# Nanobody variants against autophagy-related protein 8B

The target is autophagy-related protein 8B from Embryophyta.

Target sequence: MAKSSFKLDHTLERRQAEANRIREKYSDRIPVIVEKAERSDIPDIDKKKYLVPADLTVGQFVYVVRKRIKLSPEKAIFIFVKNTLPPTAALMSAIYEENKDEDGFLYMTYSGENTFGLL

Starting nanobody, numbered sequentially along the chain: QVQLQESGGGLVQAGGSLRLSCVASGRTLSDYDDVWFRQAPGKERKFVAAIIDSITFYAESVKGRFTISRDNAKNTVHLQMNSLKPEDTAVYYCHSFNQDSEEPYWGKGTQVTVSS

Predicted structure:
């Protein structure tokens, strides 16, 4: 399985400290890592770490990701949490509480394909 | 340095309208998430509306009645509030956030009071 490049670039201790800092300092936001699925031909995102307003829905955040990668309107995007498509109507805060990593970040992977690939 | 200043609050009768403004200095609005929050006495601060990457978002309780907009030439974010209800009574806060710098900015808030 492909490992998150954010996890490869930063020790667990540093990731935990950063997530704790964000949660303490920005109580209205959740810390999210957004990364492209391996082998997807969809455009790269310019920044992986996002402090996402807790009250956005998943579907609303997907629109934000589309804008950041400048995806053509006719092309599909799928965003996965723990290899599963989360409900688009769910609040990001609810997804965070249910799926946050041990380091305190929520990890999301985006792809142009609705097949959970061999990561 | 980024500073936010709200205006446009006041007392209004139910069914009326108000337009809130938030003037920003020291930044380009398109680089920031712009959000309106509100806080009623004794309650938690709640999301009202946002502009993120030119996409607008609204809380369900205000959808269809409130409109958020930006005037980039004047560095101003607006909240047009129509069909106001007593439950809209709160202090309204302007908030701006840059994802790259992680720098949040808050206004002082402006009181909106809707009488029945």
């Amino acid at each position: 399985m492909a490992k998150s490049s954010f996890k490869l670039d930063h020790t667990l201790e540093r990731r935990q400290a950063e997530a704790n800092r964000i949660r303490e300092k920005y109580s209205d936001r959740i810390p999210v890592i957004v990364e492209k699925a391996e082998r997807s031909d969809i455009p790269d995102i310019d920044k992986k770490k996002y402090l996402v307003p807790a009250d956005l829905t998943v579907g609303q955040f997907v629109y934000v990701v589309r804008k950041r990668i400048k995806l053509s309107p006719e092309k599909a995007i799928f965003i996965f949490v723990k290899n599963t498509l989360p409900p688009t109507a769910a609040l990001m805060s609810a997804i965070y509480e249910e799926n946050k990593d041990e380091d305190g970040f929520l990890y999301m992977t985006y792809s142009g394909e609705n097949t959970f690939g061999l990561l | 340095q980024v500073q936010l200043q709200e205006s446009g609050g006041g007392l209004v009768q139910a069914g009326g309208s108000l337009r809130l403004s938030c003037v920003a200095s020291g930044r380009t609005l398109s680089d920031y998430d712009d959000v309106w929050f509100r806080q009623a006495p004794g309650k938690e601060r709640k999301f009202v509306a946002a502009i993120i990457d030119s996409i607008t978002f609204y809380a369900e309780s205000v959808k269809g009645r409130f409109t958020i907009s930006r005037d980039n030439a004047k560095n101003t974010v607006h909240l047009q509030m129509n069909s106001l209800k007593p439950e809209d009574t709160a202090v309204y806060y302007c908030h701006s956030f840059n994802q790259d710098s992680e720098e949040p900015y808050w206004g002082k808030g402006t009181q909106v009071t809707v009488s029945s």

All structures and outcomes described here are computational predictions, and none has been measured.

## Variant 1: F97Y

The CDR3 mutation F97Y is predicted to bind much more weakly than the starting design, which remains the parent. Nanobody Phe97 packs against target Tyr26, Arg29 and Leu51. Tyrosine adds only a hydroxyl, yet the variant cannot be placed reliably on the target, suggesting that this site is sensitive to extra size or polarity.

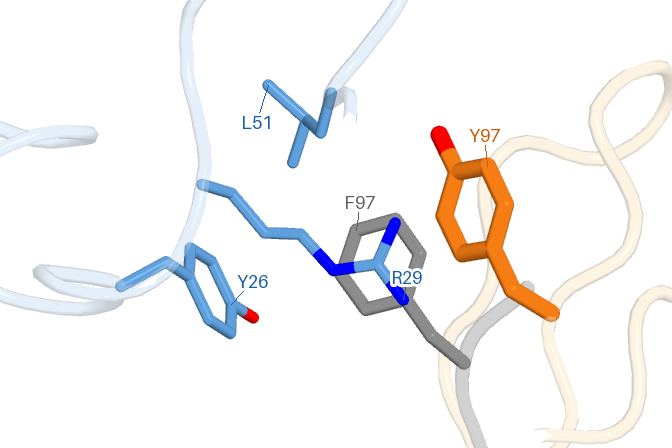
F97Y beside target Tyr26, Arg29 and Leu51, with the old side chain in gray, the new one in orange and target residues in blue. Only one of the repeated predictions is pictured each time, with dashes for its possible hydrogen bonds; only those that persist from model to model count as bonds in the text.

## Variant 2: D53N/D100E

With D53N/D100E, predicted binding is weaker, and the parent is kept. In CDR2, Asp53 forms a salt bridge with target Arg68 and a backbone hydrogen bond with Lys67, whereas neutral Asn53 only grazes them. In CDR3, Glu100 rests against target Lys47, which Asp100 hardly reaches. The lost charge pair is a plausible cause, although the mutations are not tested separately.

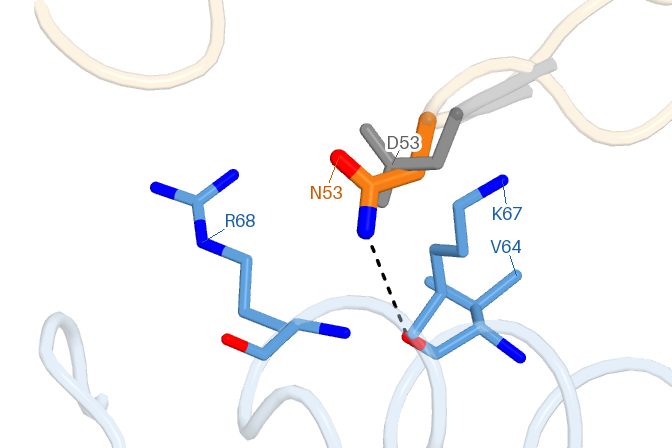
D53N near target Val64, Lys67 and Arg68.

## Variant 3: F97K

F97K is predicted to bind far more weakly and is discarded. No dependable binding mode is found. Lysine removes the ring that lies against target Tyr26 and Leu51 and would bring a positive charge near target Arg29, both probably unfavorable.

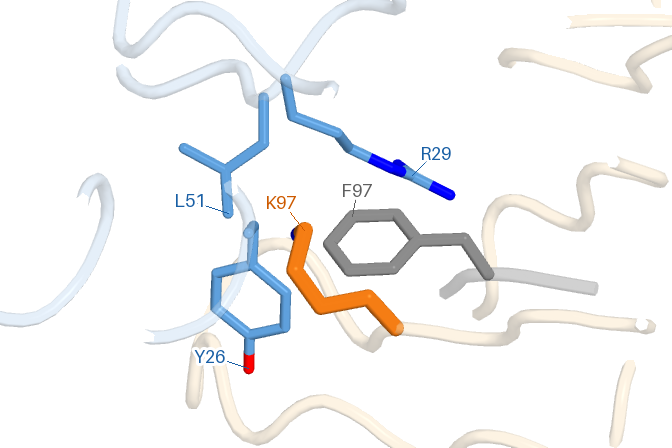
F97K with target Tyr26, Arg29 and Leu51.

## Variant 4: D33G/F57R

The double mutant D33G/F57R is expected to bind much more weakly, so the parent stands. Glycine removes the salt bridge from CDR1 Asp33 to target Arg29. Arginine puts a charge where CDR2 Phe57 covers the largely nonpolar patch of target Leu56, Gln60 and Val64. The resulting complex is uncertain, and either mutation could be responsible.

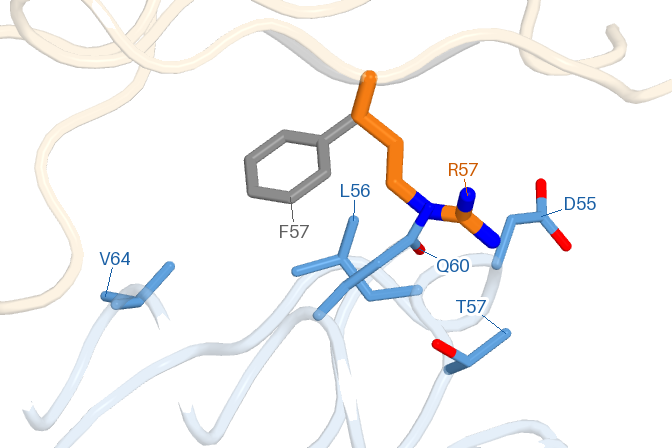
F57R, overlaid on the parent's pose, with target Asp55, Leu56, Thr57, Gln60 and Val64.

## Variant 5: V35F

V35F, in CDR1, leaves predicted binding about the same and is not retained. Val35 only skims target Arg29, while the larger Phe35 reaches target Pro53. Nanobody Phe47 and His95 gain hydrogen bonds to target Asp55 and Arg29, respectively. However, the Asp33 salt bridge, the packing of nanobody Ile52 on Pro53 and the Asp53 bond to target Lys67 disappear. Gains and losses appear to cancel.

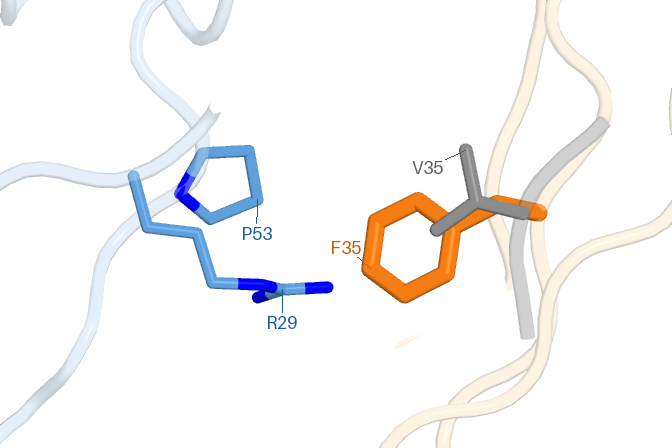
V35F beside target Arg29 and Pro53.

## Variant 6: I55L

The CDR2 variant I55L is predicted to bind more tightly and becomes the parent. Ile55 lies on Tyr63 and Val64 of a target helix, and Leu55 keeps both contacts while adding Lys67. Leucine branches farther from the backbone, which may suit this surface better. Nanobody Asp100 also gains a salt bridge to target Lys47.

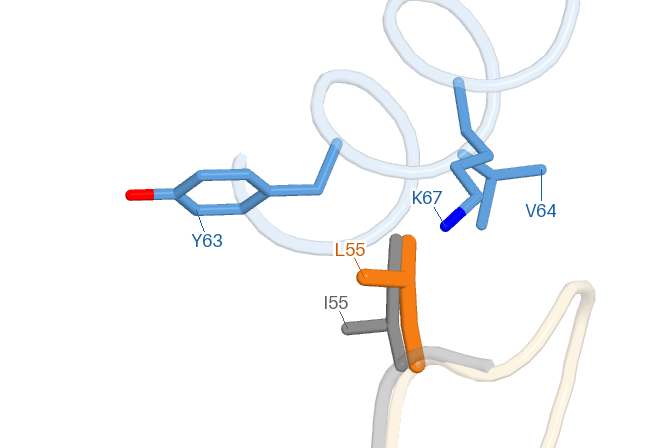
I55L against target Tyr63, Val64 and Lys67.

## Variant 7: P104A

P104A tightens predicted binding further and is carried forward. Both proline and alanine at this CDR3 position pack on target Tyr26, and nanobody Asp53 loses some packing on target Arg68. The contacts therefore do not explain the gain, though removing proline's backbone constraint might let the loop settle more comfortably.

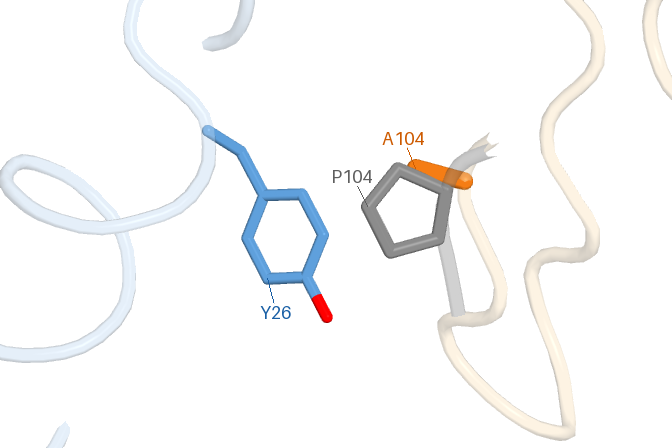
P104A next to target Tyr26.

## Variant 8: H95D

H95D is predicted to bind much more weakly and is rejected. His95, at the base of CDR3, has little contact with target Asp28 and Arg29, whereas Asp95 forms a salt bridge with Arg29. Nanobody Phe47 and Gln99 gain contacts too, while Asp100 loses its bridge to target Lys47. Stripping water from a carboxylate near the acidic Asp28 may cost more than the new pair returns.

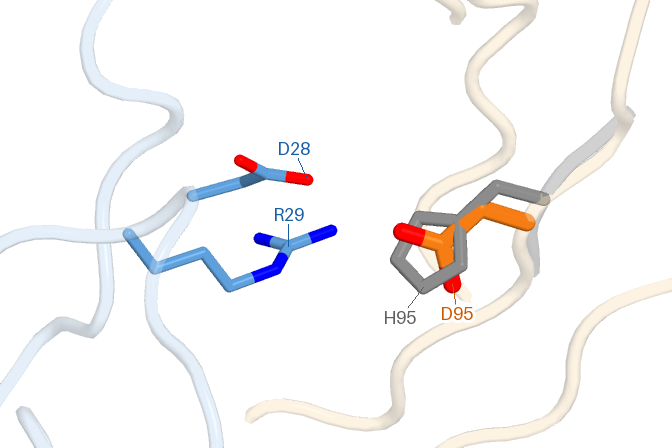
H95D near target Asp28 and Arg29.

## Variant 9: E102D

Shortening a CDR3 acid with E102D greatly weakens predicted binding, and the parent is unchanged. Glu102 bridges target Arg21 and Lys49 and makes a backbone hydrogen bond with Tyr26, despite lying near the like-charged Glu18. Asp102 loses the Arg21 bridge, and nanobody Ile52 leaves target Leu56. The shorter side chain may keep the repulsion from Glu18 with too little in compensation.

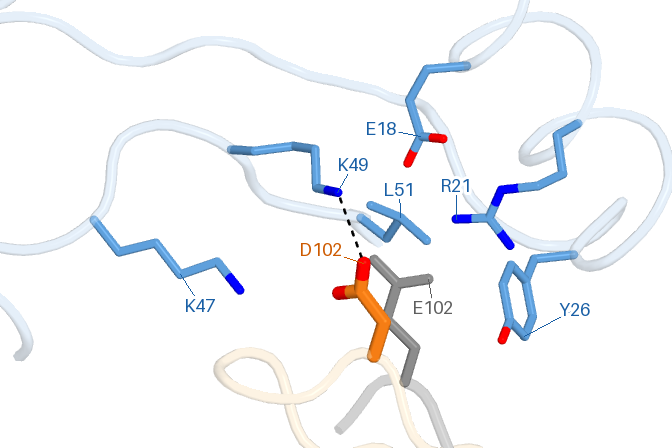
E102D among target Glu18, Arg21, Tyr26, Lys47, Lys49 and Leu51.

## Variant 10: F97D

F97D is also predicted to bind far more weakly and is dropped. Aspartate could in principle pair with target Arg29, but no credible placement of the nanobody emerges. A small, charged side chain presumably cannot replace the ring's packing on target Tyr26 and Leu51.

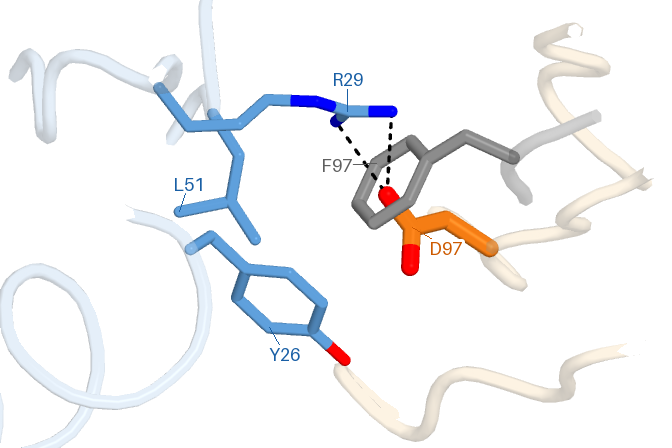
F97D with target Tyr26, Arg29 and Leu51.

## Variant 11: T28S/D33E

The CDR1 pair T28S/D33E is predicted to bind more tightly, making it the new parent. Neither threonine nor serine at nanobody position 28 touches the target consistently. Glu33 preserves the salt bridge to target Arg29, and nanobody Ile52 loses its contact with target Leu56. Glutamate's extra reach may ease the bridge's geometry, but no new contact explains the gain, and neither mutation can be credited alone.

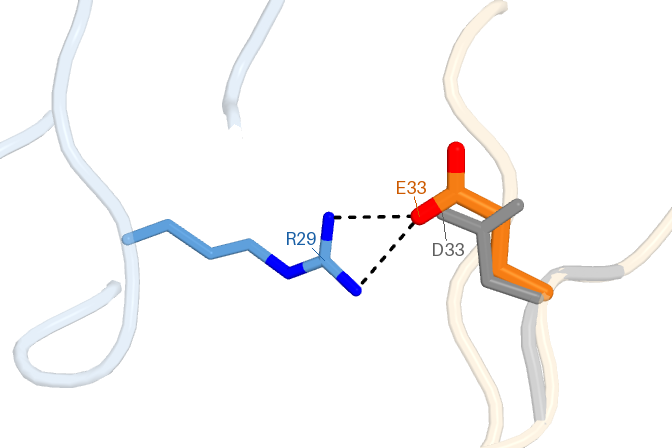
D33E beside target Arg29.

## Variant 12: F97Y/E102R

For F97Y/E102R, predicted binding is much weaker, and neither mutation is kept. Tyr97 retains the packing on target Tyr26, Arg29 and Leu51. Arg102 trades the bridges to target Arg21 and Lys49 for one to Glu18 and packs on Ile22, Tyr26 and Leu51, but sits near the positive Lys49. These contacts alone do not show which mutation does the harm.

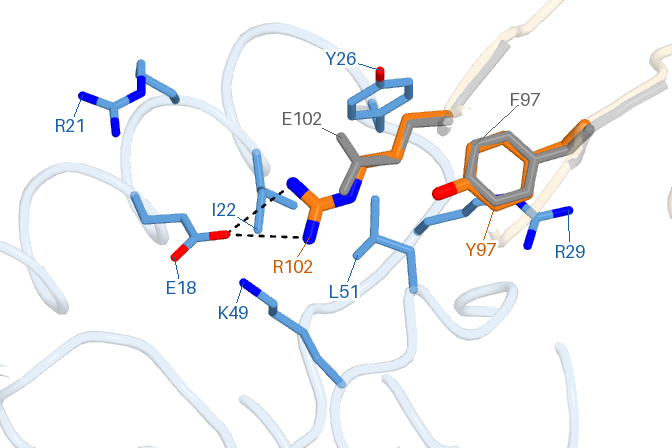
F97Y/E102R with target Glu18, Arg21, Ile22, Tyr26, Arg29, Lys49 and Leu51.

## Variant 13: F57T/F97W

F57T/F97W is predicted to bind far more weakly and is set aside. No reliable complex is obtained. Threonine is probably too small to cover target Leu56, Gln60, Tyr63 and Val64 as Phe57 does in the parent, and tryptophan may crowd the site at target Tyr26, Arg29 and Leu51. Their individual effects are unresolved.

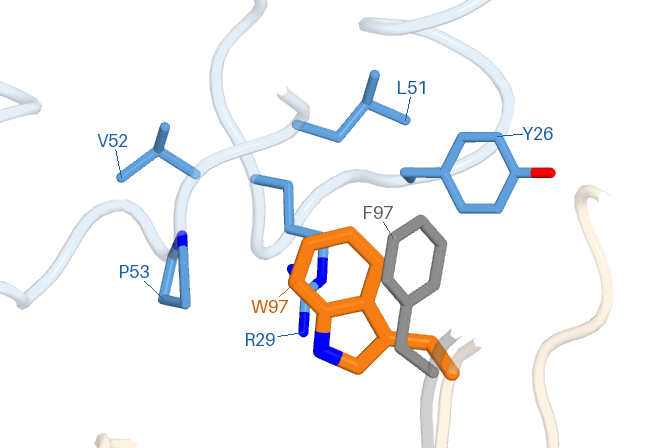
F97W, overlaid on the parent's pose, with target Tyr26, Arg29, Leu51, Val52 and Pro53.

## Variant 14: V35E

V35E sharply weakens predicted binding and is not adopted. Unlike valine, Glu35 forms a salt bridge with target Arg29, but it also approaches the negative Asp28, from which nanobody framework residue Trp106 loses its packing. Since phenylalanine is tolerated here, charge is a likelier problem than size. The result resembles that of H95D.

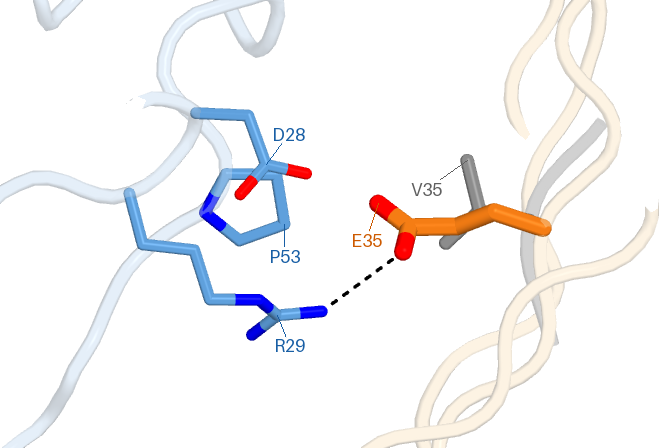
V35E near target Asp28, Arg29 and Pro53.

## Variant 15: F97Y

Applied alone to the current parent, F97Y is predicted to bind more weakly, so phenylalanine stays. The penalty is smaller than in the starting design, and Tyr97 still packs on target Tyr26, Arg29 and Leu51. Nanobody Asp100 loses its bridge to target Lys47, perhaps because accommodating the hydroxyl shifts CDR3.

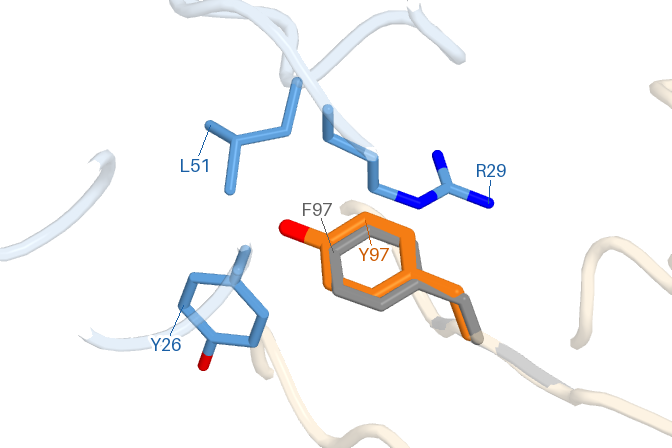
F97Y against target Tyr26, Arg29 and Leu51.

## Variant 16: E102R

E102R alone is predicted to bind about as tightly as the parent, which is retained. Arg102 keeps the backbone hydrogen bond with target Tyr26. Its bridge to Glu18 and packing on Ile22, Tyr26 and Leu51 apparently offset the two lost bridges and the repulsion from Lys49. The large penalty of F97Y/E102R thus seems to come from Tyr97, aggravated by the combination.

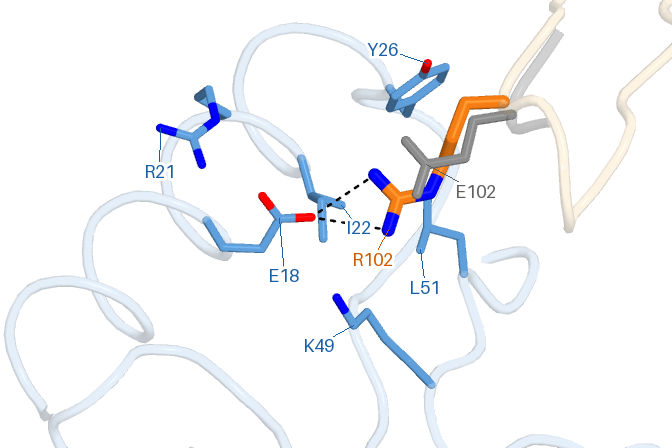
E102R among target Glu18, Arg21, Ile22, Tyr26, Lys49 and Leu51.

## Variant 17: S54N/F57G

The CDR2 pair S54N/F57G gives weaker predicted binding and is discarded. Position 54 is marginal with either residue, but Gly57 gives up the ring's packing on target Leu56, Gln60, Tyr63 and Val64. Nanobody Ile52 leaves target Pro53, and Asp53 loses its bonds to Lys67 and Arg68. New contacts from nanobody Leu55 to Gln60 and Asp100 to Arg68 seem not to compensate. The missing ring is the likelier cause, though it is not isolated.

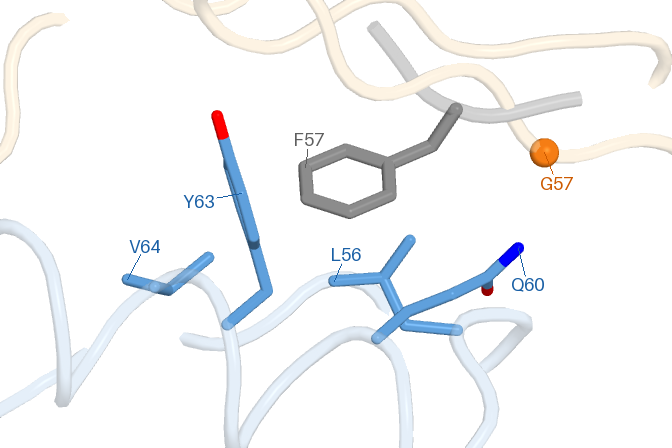
F57G beside target Leu56, Gln60, Tyr63 and Val64.

## Variant 18: E102Y/A104S

E102Y/A104S makes no appreciable difference to predicted binding, and the parent stands. Tyr102 forms no salt bridges, but keeps the backbone bond with target Tyr26, hydrogen-bonds to Lys47 and the Lys49 backbone, and packs on Lys49 and Leu51. Ser104 touches Tyr26 as alanine does. Nanobody Gln99 adds packing on Leu51, while Asp100 switches from target Lys47 to Arg68 and nears the like-charged Asp46. These exchanges appear to balance.

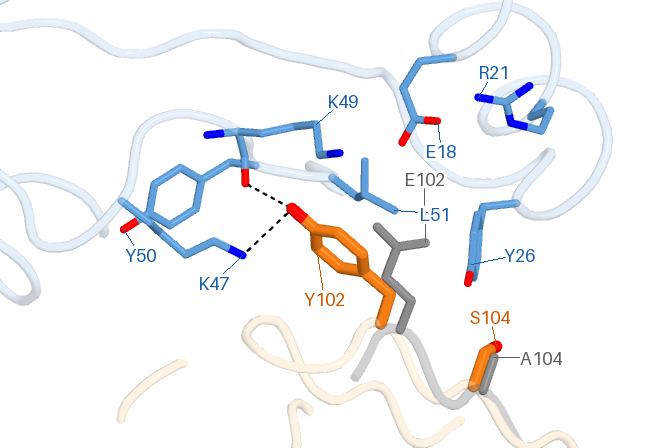
E102Y/A104S with target Glu18, Arg21, Tyr26, Lys47, Lys49, Tyr50 and Leu51.

## Final design: T28S/D33E/I55L/P104A

The best design is variant 11, which is predicted to bind much more tightly than the starting nanobody, with a confidently modelled interface.

Final sequence: QVQLQESGGGLVQAGGSLRLSCVASGRSLSDYEDVWFRQAPGKERKFVAAIIDSLTFYAESVKGRFTISRDNAKNTVHLQMNSLKPEDTAVYYCHSFNQDSEEAYWGKGTQVTVSS

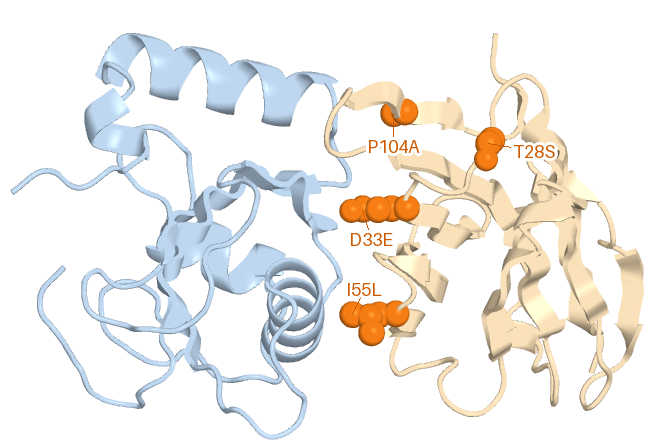
The final complex, with the target in pale blue, the nanobody in pale orange and mutated side chains as orange spheres.

## What the predictions favor at this target

The predictions favor two nonpolar anchors. Nanobody Phe97 sits on target Tyr26, Arg29 and Leu51, and every replacement tried, even tyrosine, weakens predicted binding. In CDR2, Ile52, Leu55 and Phe57 cover the surface formed by target Pro53, Leu56, Gln60, Tyr63 and Val64. Leucine is preferred to isoleucine at position 55, and all variants lacking Phe57 fare worse, although each carries a second mutation.

Around these anchors, the best design pairs nanobody Glu33, Asp53 and Asp100 with target Arg29, Arg68 and Lys47, respectively. Nanobody position 102 faces mixed charges and appears to need reach more than a particular charge, since glutamate, arginine and tyrosine (the last tested with A104S) are accepted while aspartate is not. Alanine is favored over proline at position 104.

The predictions argue against replacing either phenylalanine anchor, shortening Glu102 to aspartate, or adding acids at nanobody positions 35 and 95 near target Asp28. Both of those acids gain a salt bridge to Arg29, yet both are predicted to bind much more weakly.